User: The target is N-acetylmuramoyl-L-alanine amidase from Lachnospiraceae: MRIDRSYLGNQNTYAENNPKCIVVHNTDNFAAGADARAHARAQHDGNFQNISAHYYVDDGDTAYQAAPHSRGCWHVGINYGGKNLFQQYGNKNSIGVEMCAGRV

The starting minibinder is: MTEEERLEISERQAERLAELADEIIEELGGDPGFSKEEIRRALLRQLEEGSFEPVIVVKRSSKGEEDVLASQKRQ

A model of the two together, with the target as the first chain:
């Protein structure tokens, strides 16, 4: 898999991160036509209000990195039914990978 | 989309995500602890189940804590 860093930036990130895990978000409910590149560009351009991820991927051969590993992203901490996935993993100790449904 | 087409896309996507995860772990300077195939199978299983919850890939630790390759179905 290729990694494209054209949209690497610091938008919607913490100044620190201590990665312990990788969290892959499977979200089939993205708007039609919104692919991985479009998401990475939107993050880079500051068009997201309260979310961010380190990588955006779709069914293509390229992952788009939008944030450096050393900065935490706003991709975990949402409690489905009031709990995190794992109590020890959060925004500042993980790498977020967002699966974009626009091409899948 | 037929179920066969969905499974083919899921298998390809799981393979690519496993490759990405392995590259991320290597860049972080860690021992991956899991092979690409183990990561691929965990991701594919969750995609085939149709879960919308995150899949967590945990770098294997020398401290012997539980390794997690699959999502929690929690809300």
């Amino acid at each position: 898999m290729r990694i494209d860093r054209s949209y690497l930036g610091n938008q919607n990130t913490y100044a620190e991160n201590n990665p312990k895990c990788i969290v892959v978000h499977n979200t089939d409910n993205f708007a039609a036509g919104a692919d991985a590149r479009a998401h990475a560009r939107a993050q880079h351009d500051g068009n997201f209000q309260n979310i961010s991820a380190h990588y955006y991927v779709d069914d293509g051969d390229t992952a788009y990195q939008a944030a450096p590993h050393s900065r935490g992203c706003w991709h975990v901490g949402i409690n489905y039914g009031g709990k995190n996935l794992f109590q020890q993993y959060g925004n500042k100790n993980s790498i977020g990978v967002e699966m974009c449904a626009g091409r899948v | 989309m037929t179920e066969e087409e969905r499974l083919e896309i899921s298998e390809r996507q799981a393979e690519r995500l496993a490759e990405l995860a392995d590259e991320i772990i290597e860049e972080l300077g860690g021992d991956p602890g899991f092979s690409k195939e183990e990561i691929r199978r965990a991701l594919l299983r969750q995609l085939e189940e149709g879960s919308f919850e995150p899949v967590i890939v945990v770098k294997r630790s020398s401290k012997g804590e539980e390794d997690v390759l699959a999502s929690q179905k929690r809300q």

All structures and outcomes discussed here are computed predictions, not laboratory measurements.

What does L43->K do in the binder's second helix?

Expert: L43 rests against target V24. With the replacement, predicted affinity falls. The lysine loses that contact and only grazes target N26, probably because a charged side chain suits this nonpolar spot poorly. The starting design remains the parent sequence.

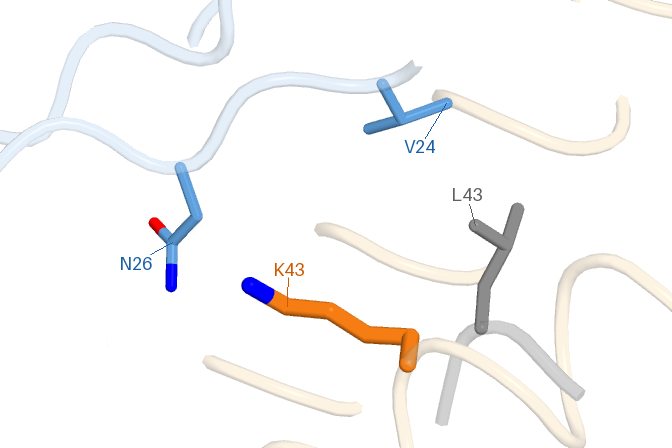
L43->K near target V24 and N26, with the old side chain gray, the new one orange and target residues blue. Only one of the repeated predictions is pictured each time, with dashes for its possible hydrogen bonds; the discussion ignores those that don't recur across predictions.

User: What about R16->W in the first helix?

Expert: R16 lies against target M1 and D61 and hydrogen-bonds to the backbone of target D59 and G60. Predicted affinity is about the same, so the parent stays. Tryptophan gives up the hydrogen bonds but covers target M1, G60 and D61, which may compensate.

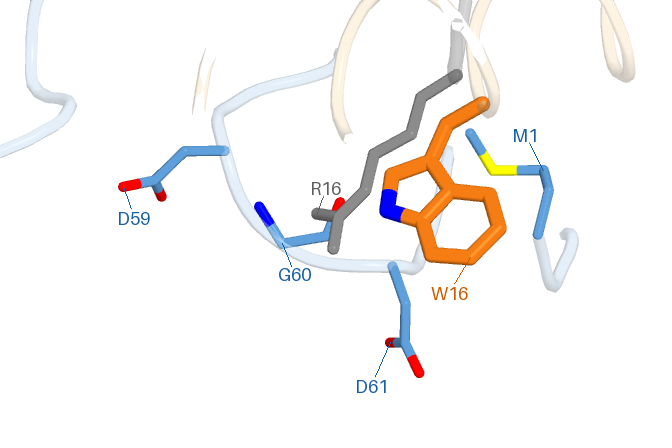
R16->W beside target M1, D59, G60 and D61.

User: And I56->V, on the binder's strand?

Expert: I56 contacts target C21, L85 and F86. The variant is predicted to bind about as tightly and is not kept. Valine retains those neighbors and adds target V23 and Y89, so a smaller branched side chain seems adequate.

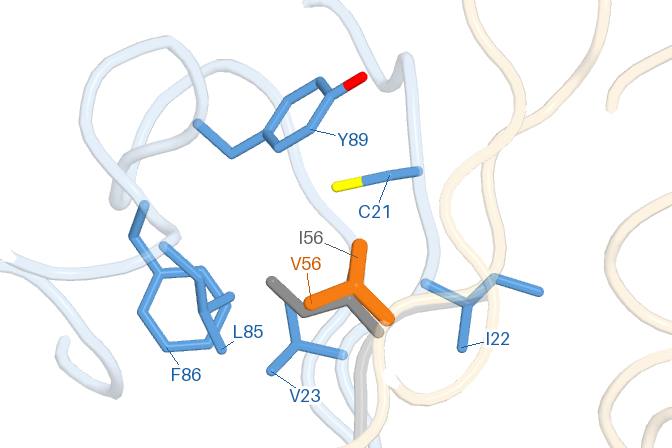
I56->V among target C21, V23, L85, F86 and Y89.

User: How does Q72->E fare in the third helix?

Expert: Q72 touches target L85 and hydrogen-bonds to its backbone. Predicted binding hardly changes, and the parent stands. Glutamate makes no lasting contact, suggesting that this interaction contributes little.

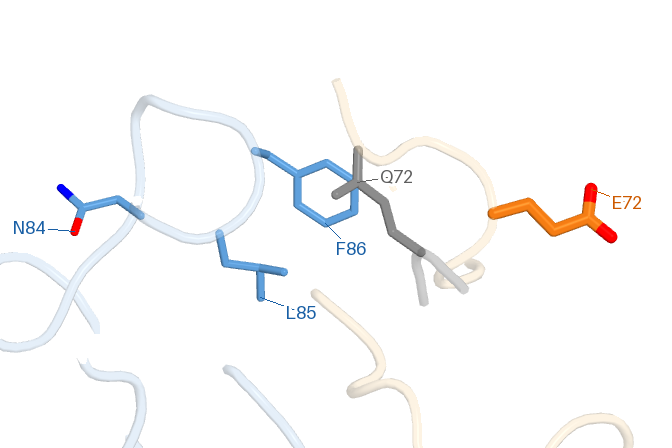
Q72->E near target N84, L85 and F86.

User: What happens with E19->F + L20->M + I24->Q?

Expert: All lie in the first helix. E19 hydrogen-bonds to the backbone of target M1, L20 nestles among target M1, I3, Y55, A63 and V97, and I24 meets target I22, Y55, H69 and I95. Predicted affinity falls sharply, and the variant is dropped. It has no reliable modelled placement. Putting polar glutamine into a largely hydrophobic patch is a plausible cause, but the replacements cannot be separated.

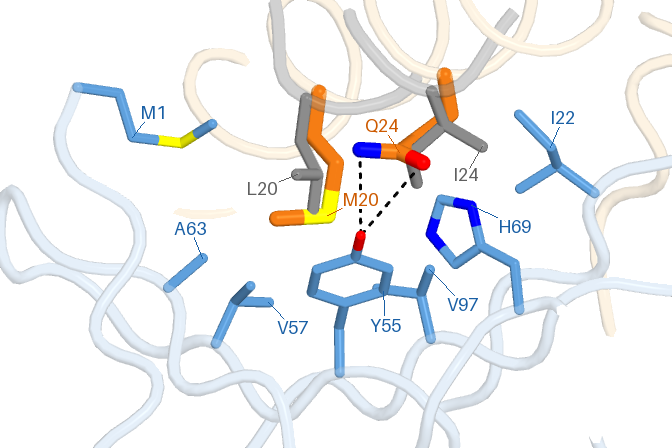
L20->M and I24->Q with target M1, I22, Y55, A63, H69 and V97.

User: And Q46->F + I56->E + Q75->R?

Expert: Q46 in the second helix brushes target N26, I56 sits on target C21, L85 and F86, and terminal Q75 skims target Y80, G81 and G82. The combination is predicted to weaken binding and is discarded. Its position on the target is uncertain. A charge at the binder's hydrophobic position 56 may be responsible, though it is not tested alone.

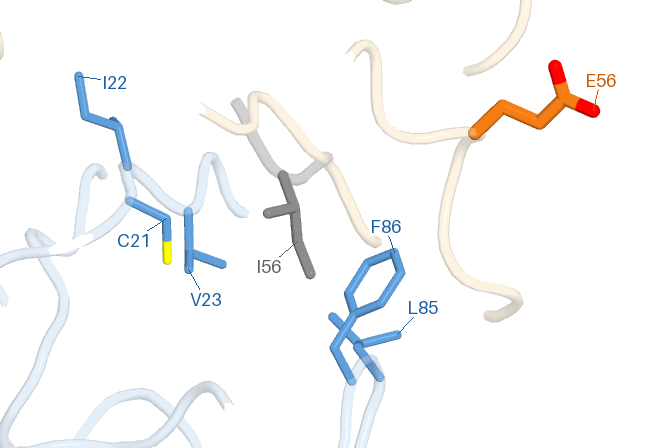
I56->E laid onto the earlier pose, near target C21, L85 and F86.

User: What comes of R6->A + V55->I + E65->R?

Expert: R6 and E65 are helix residues without stable target contacts, while strand residue V55 pairs backbones with target V24. Predicted affinity holds level, leaving the parent in place. Positions 6 and 65 stay out of contact, and isoleucine preserves the pairing, as expected of another side chain suited to strands.

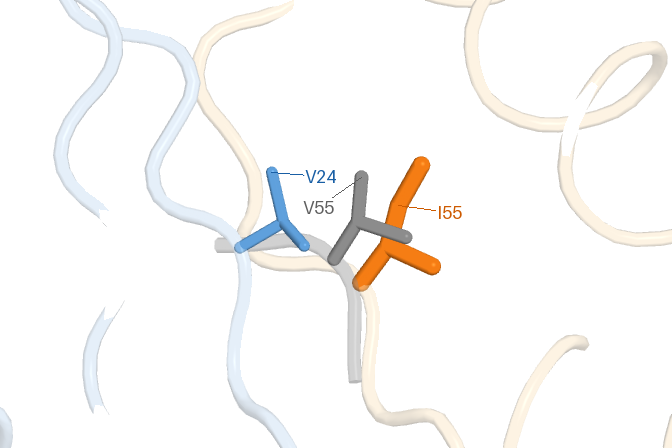
V55->I opposite target V24.

User: What about I56->L?

Expert: Against target C21, L85 and F86, the parent still has isoleucine. Swapping it makes little difference to predicted binding and is not adopted. Leucine contacts target C21, F86 and Y89, so the exact aliphatic shape appears unimportant.

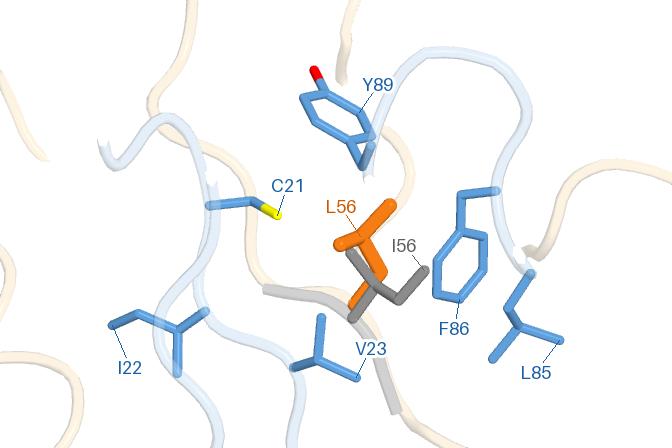
I56->L among target C21, L85, F86 and Y89.

User: Further along the strand, what does V58->A do?

Expert: V58 leans on target Y89. Predicted affinity is essentially unchanged, as is the parent. Alanine loses the tyrosine but touches target I22 and forms a backbone hydrogen bond with it, perhaps an even trade.

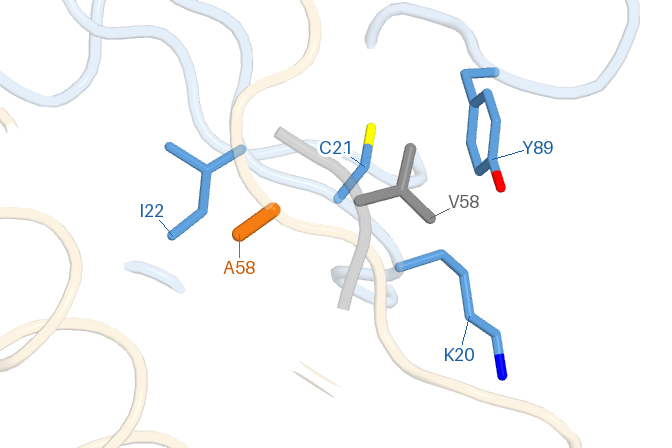
V58->A near target I22 and Y89.

User: And V58->P?

Expert: This replaces the same valine beside target Y89. Predicted affinity rises greatly, and the variant becomes the parent sequence. Proline still touches target Y89, but the binder shifts. Its L20, E23 and L28 gain contacts with target V57, I3 and I95, respectively, while its Q13 and L17 lose some. The local contacts do not explain the gain; proline's rigid ring may hold the strand's end in a favorable shape.

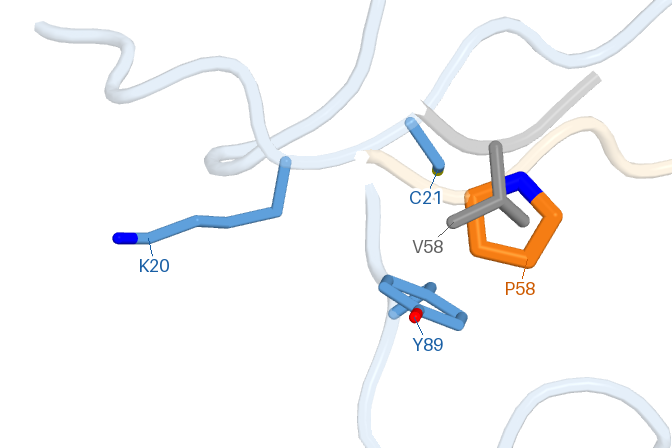
V58->P near target K20, C21 and Y89.

User: From that parent, how does Q13->E + I56->E + P58->V do?

Expert: Q13 in the first helix touches target D59 and hydrogen-bonds to its backbone. I56 contacts target C21, V23, F86 and Y89, and P58 also meets that tyrosine. The variant is predicted to bind far more weakly and is set aside. The binder moves: E13 lies against target D59 and M99, E56 keeps only target Y89, with a hydrogen bond, and V58 loses contact. Removing the proline probably hurts, and placing glutamates beside an aspartate and a hydrophobic patch may add to the cost.

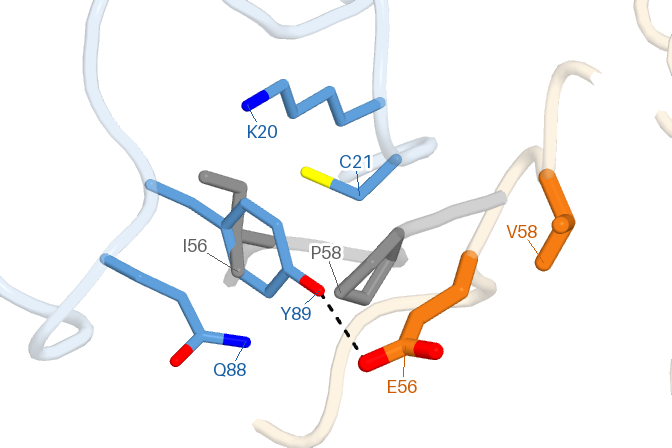
I56->E and P58->V near target C21 and Y89, with the old binder laid onto the new pose.

User: What about Q13->R + F52->H + Q72->A?

Expert: Q13 contacts target D59, whereas loop residue F52 and helix residue Q72 have no steady partners in this parent. Together the replacements are predicted to strengthen binding, and all are carried forward. The binder's R13 and R16 both form salt bridges with target D59, while H52 and A72 make no lasting contact. Positive charge beside this acidic loop is a likely explanation, although no variant isolates it.

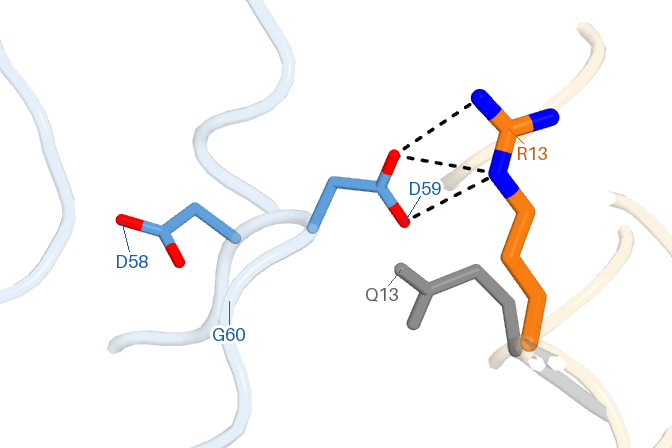
Q13->R beside target D58, D59 and G60.

User: What does A21->I do in the first helix?

Expert: A21 has no consistent target contact. The variant is predicted to bind more tightly and becomes the parent sequence. Isoleucine reaches target I22, probably filling hydrophobic space that alanine leaves empty. The binder's R13 gains contacts with target D58 and the backbone of target C100. Both salt bridges to target D59 disappear, so they seem dispensable.

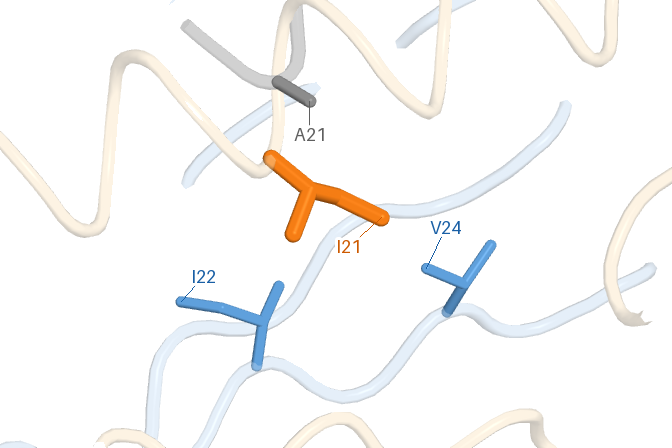
A21->I near target I22 and V24.

User: And R74->S, in the third helix?

Expert: R74 does not engage the target. Predicted affinity stays level, and the arginine is retained. Serine makes no stable contact either, consistent with a position outside the interface.

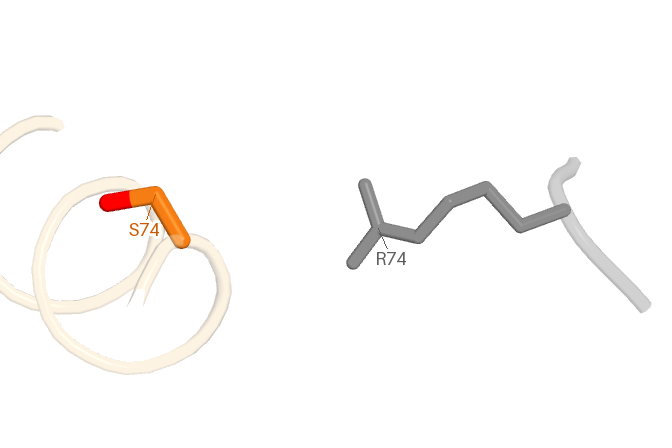
R74->S, with the old binder laid onto the new pose and no target residue close enough to draw.

User: How about S10->A + P32->F + Q46->N?

Expert: S10 in the first helix and P32 in a loop lack steady contacts. Q46 now touches target N26 and M99 and hydrogen-bonds with target V24 and N26. Predicted binding is much the same, so the parent continues. The shorter N46 only brushes target N26, F32 settles on target C21 and I22, and A10 grazes target V104. Gains and losses may cancel.

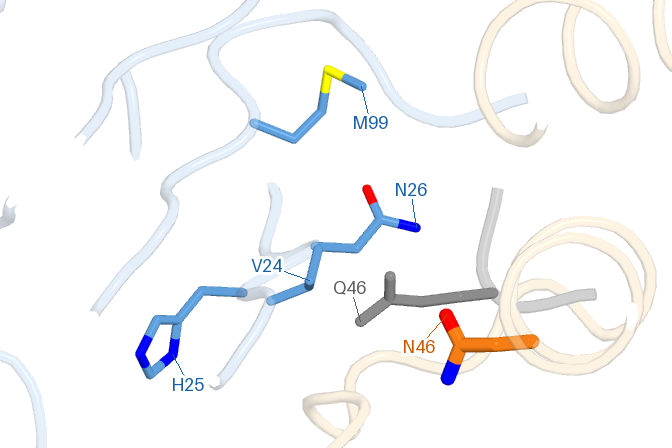
Q46->N near target V24, N26 and M99.

User: What follows from R16->L + K59->V + E65->R?

Expert: R16 touches target M1 and D61 and bonds to the backbone of target D59 and G60. Loop residue K59 lies against target K20 and pairs with its backbone, while E65 scarcely reaches that lysine. There is no appreciable change in predicted affinity, and nothing is carried forward. L16 keeps the packing without the hydrogen bonds, V59 keeps the pairing and adds target C21 and I22, and R65 loses contact. Nonpolar packing may offset the missing bonds.

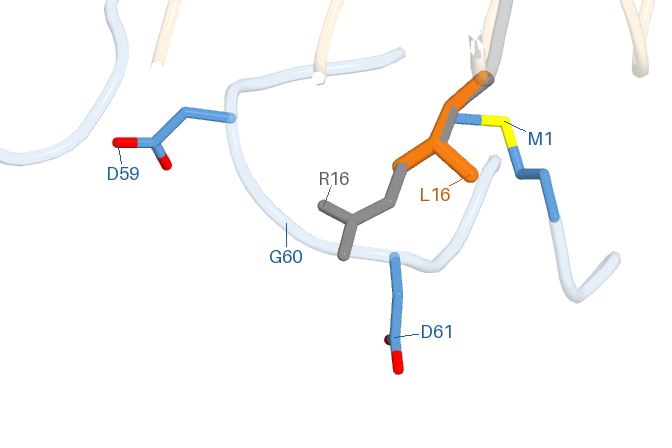
R16->L beside target M1, D59, G60 and D61.

User: And R16->V + S51->T + V57->S?

Expert: R16 again contacts target M1 and D59 through D61. Loop residue S51 makes a backbone hydrogen bond to target N26, and the binder's V57 pairs backbones with target I22. These replacements are predicted to weaken binding greatly, so the parent stays. The binder shifts, V16 meets target M1 and V57, and both T51 and S57 lose their contacts. Serine favors strands less than valine does and may loosen the pairing, but the other replacements could contribute.

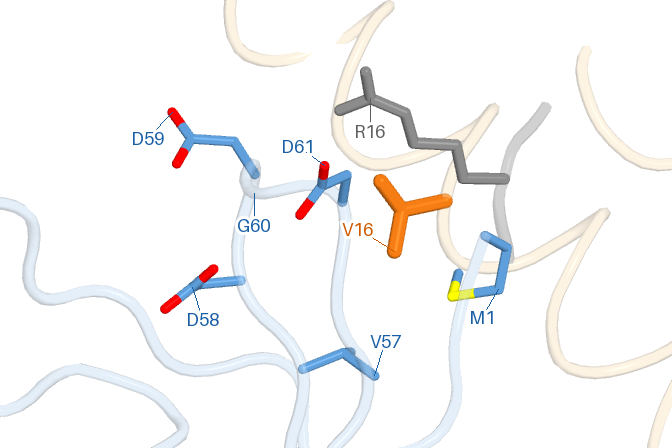
R16->V near target M1, V57, D59 and D61.

User: What about R13->S + I56->Y + V57->M?

Expert: R13 touches target D58 and D59 and bonds to the backbone of target D58 and C100. I56 contacts target C21, F86 and Y89, and the binder's V57 pairs with target I22. Predicted affinity falls steeply, and the variant is not kept. S13 contacts target D59 and M99, Y56 retains only target F86, and M57 loses the pairing, merely skimming target C21 and I22. Bulkier side chains may unseat the strand, though losing the arginine could also matter.

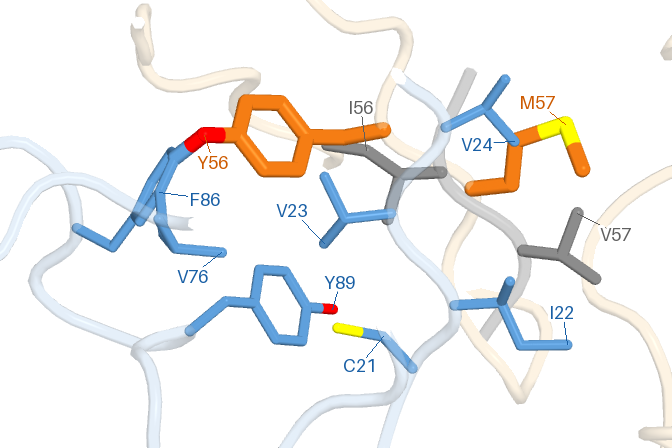
I56->Y and V57->M near target C21, I22, F86 and Y89.

User: Which design comes out best, and what does this target want?

Expert: The best carries Q13->R + A21->I + F52->H + V58->P + Q72->A. It is predicted to bind far more tightly than the start, with a confidently modelled interface.

Its sequence is: MTEEERLEISERRAERLAELIDEIIEELGGDPGFSKEEIRRALLRQLEEGSHEPVIVPKRSSKGEEDVLASAKRQ

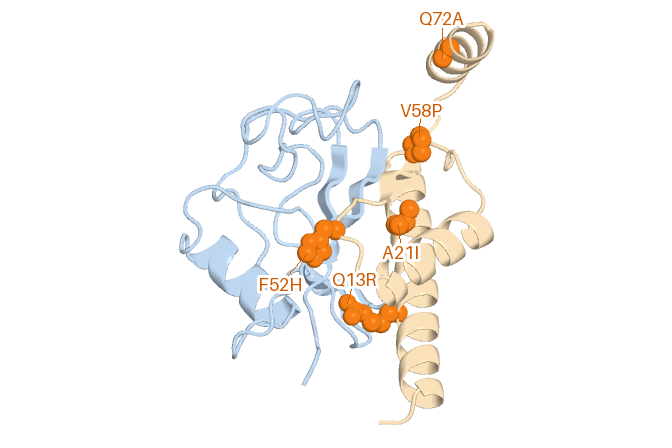
The final complex, with the target pale blue, the binder pale orange and side chains that differ from the start as orange spheres.

The predictions favor a hydrophobic helical face. Binder L17, L20, I21, I24, I25 and L28 cover a surface including target I3, I22, Y55, V57, I95 and M99, while binder L43 and L47 meet target V24 and M99. Arginine at binder position 13 appears to suit the acidic loop at target D58 and D59, and binder position 16 also tolerates tryptophan or leucine.

They also favor a binder strand paired with target I22 and V24, with valine or isoleucine at 55, a medium aliphatic side chain at 56, valine at 57 and proline at 58. Replacements at binder positions 6, 65, 72 and 74 appear to matter little.

Avoid lysine at binder position 43. Glutamine at 24, glutamate or tyrosine at 56, and serine or methionine at 57 also look risky, although each appears only alongside other replacements.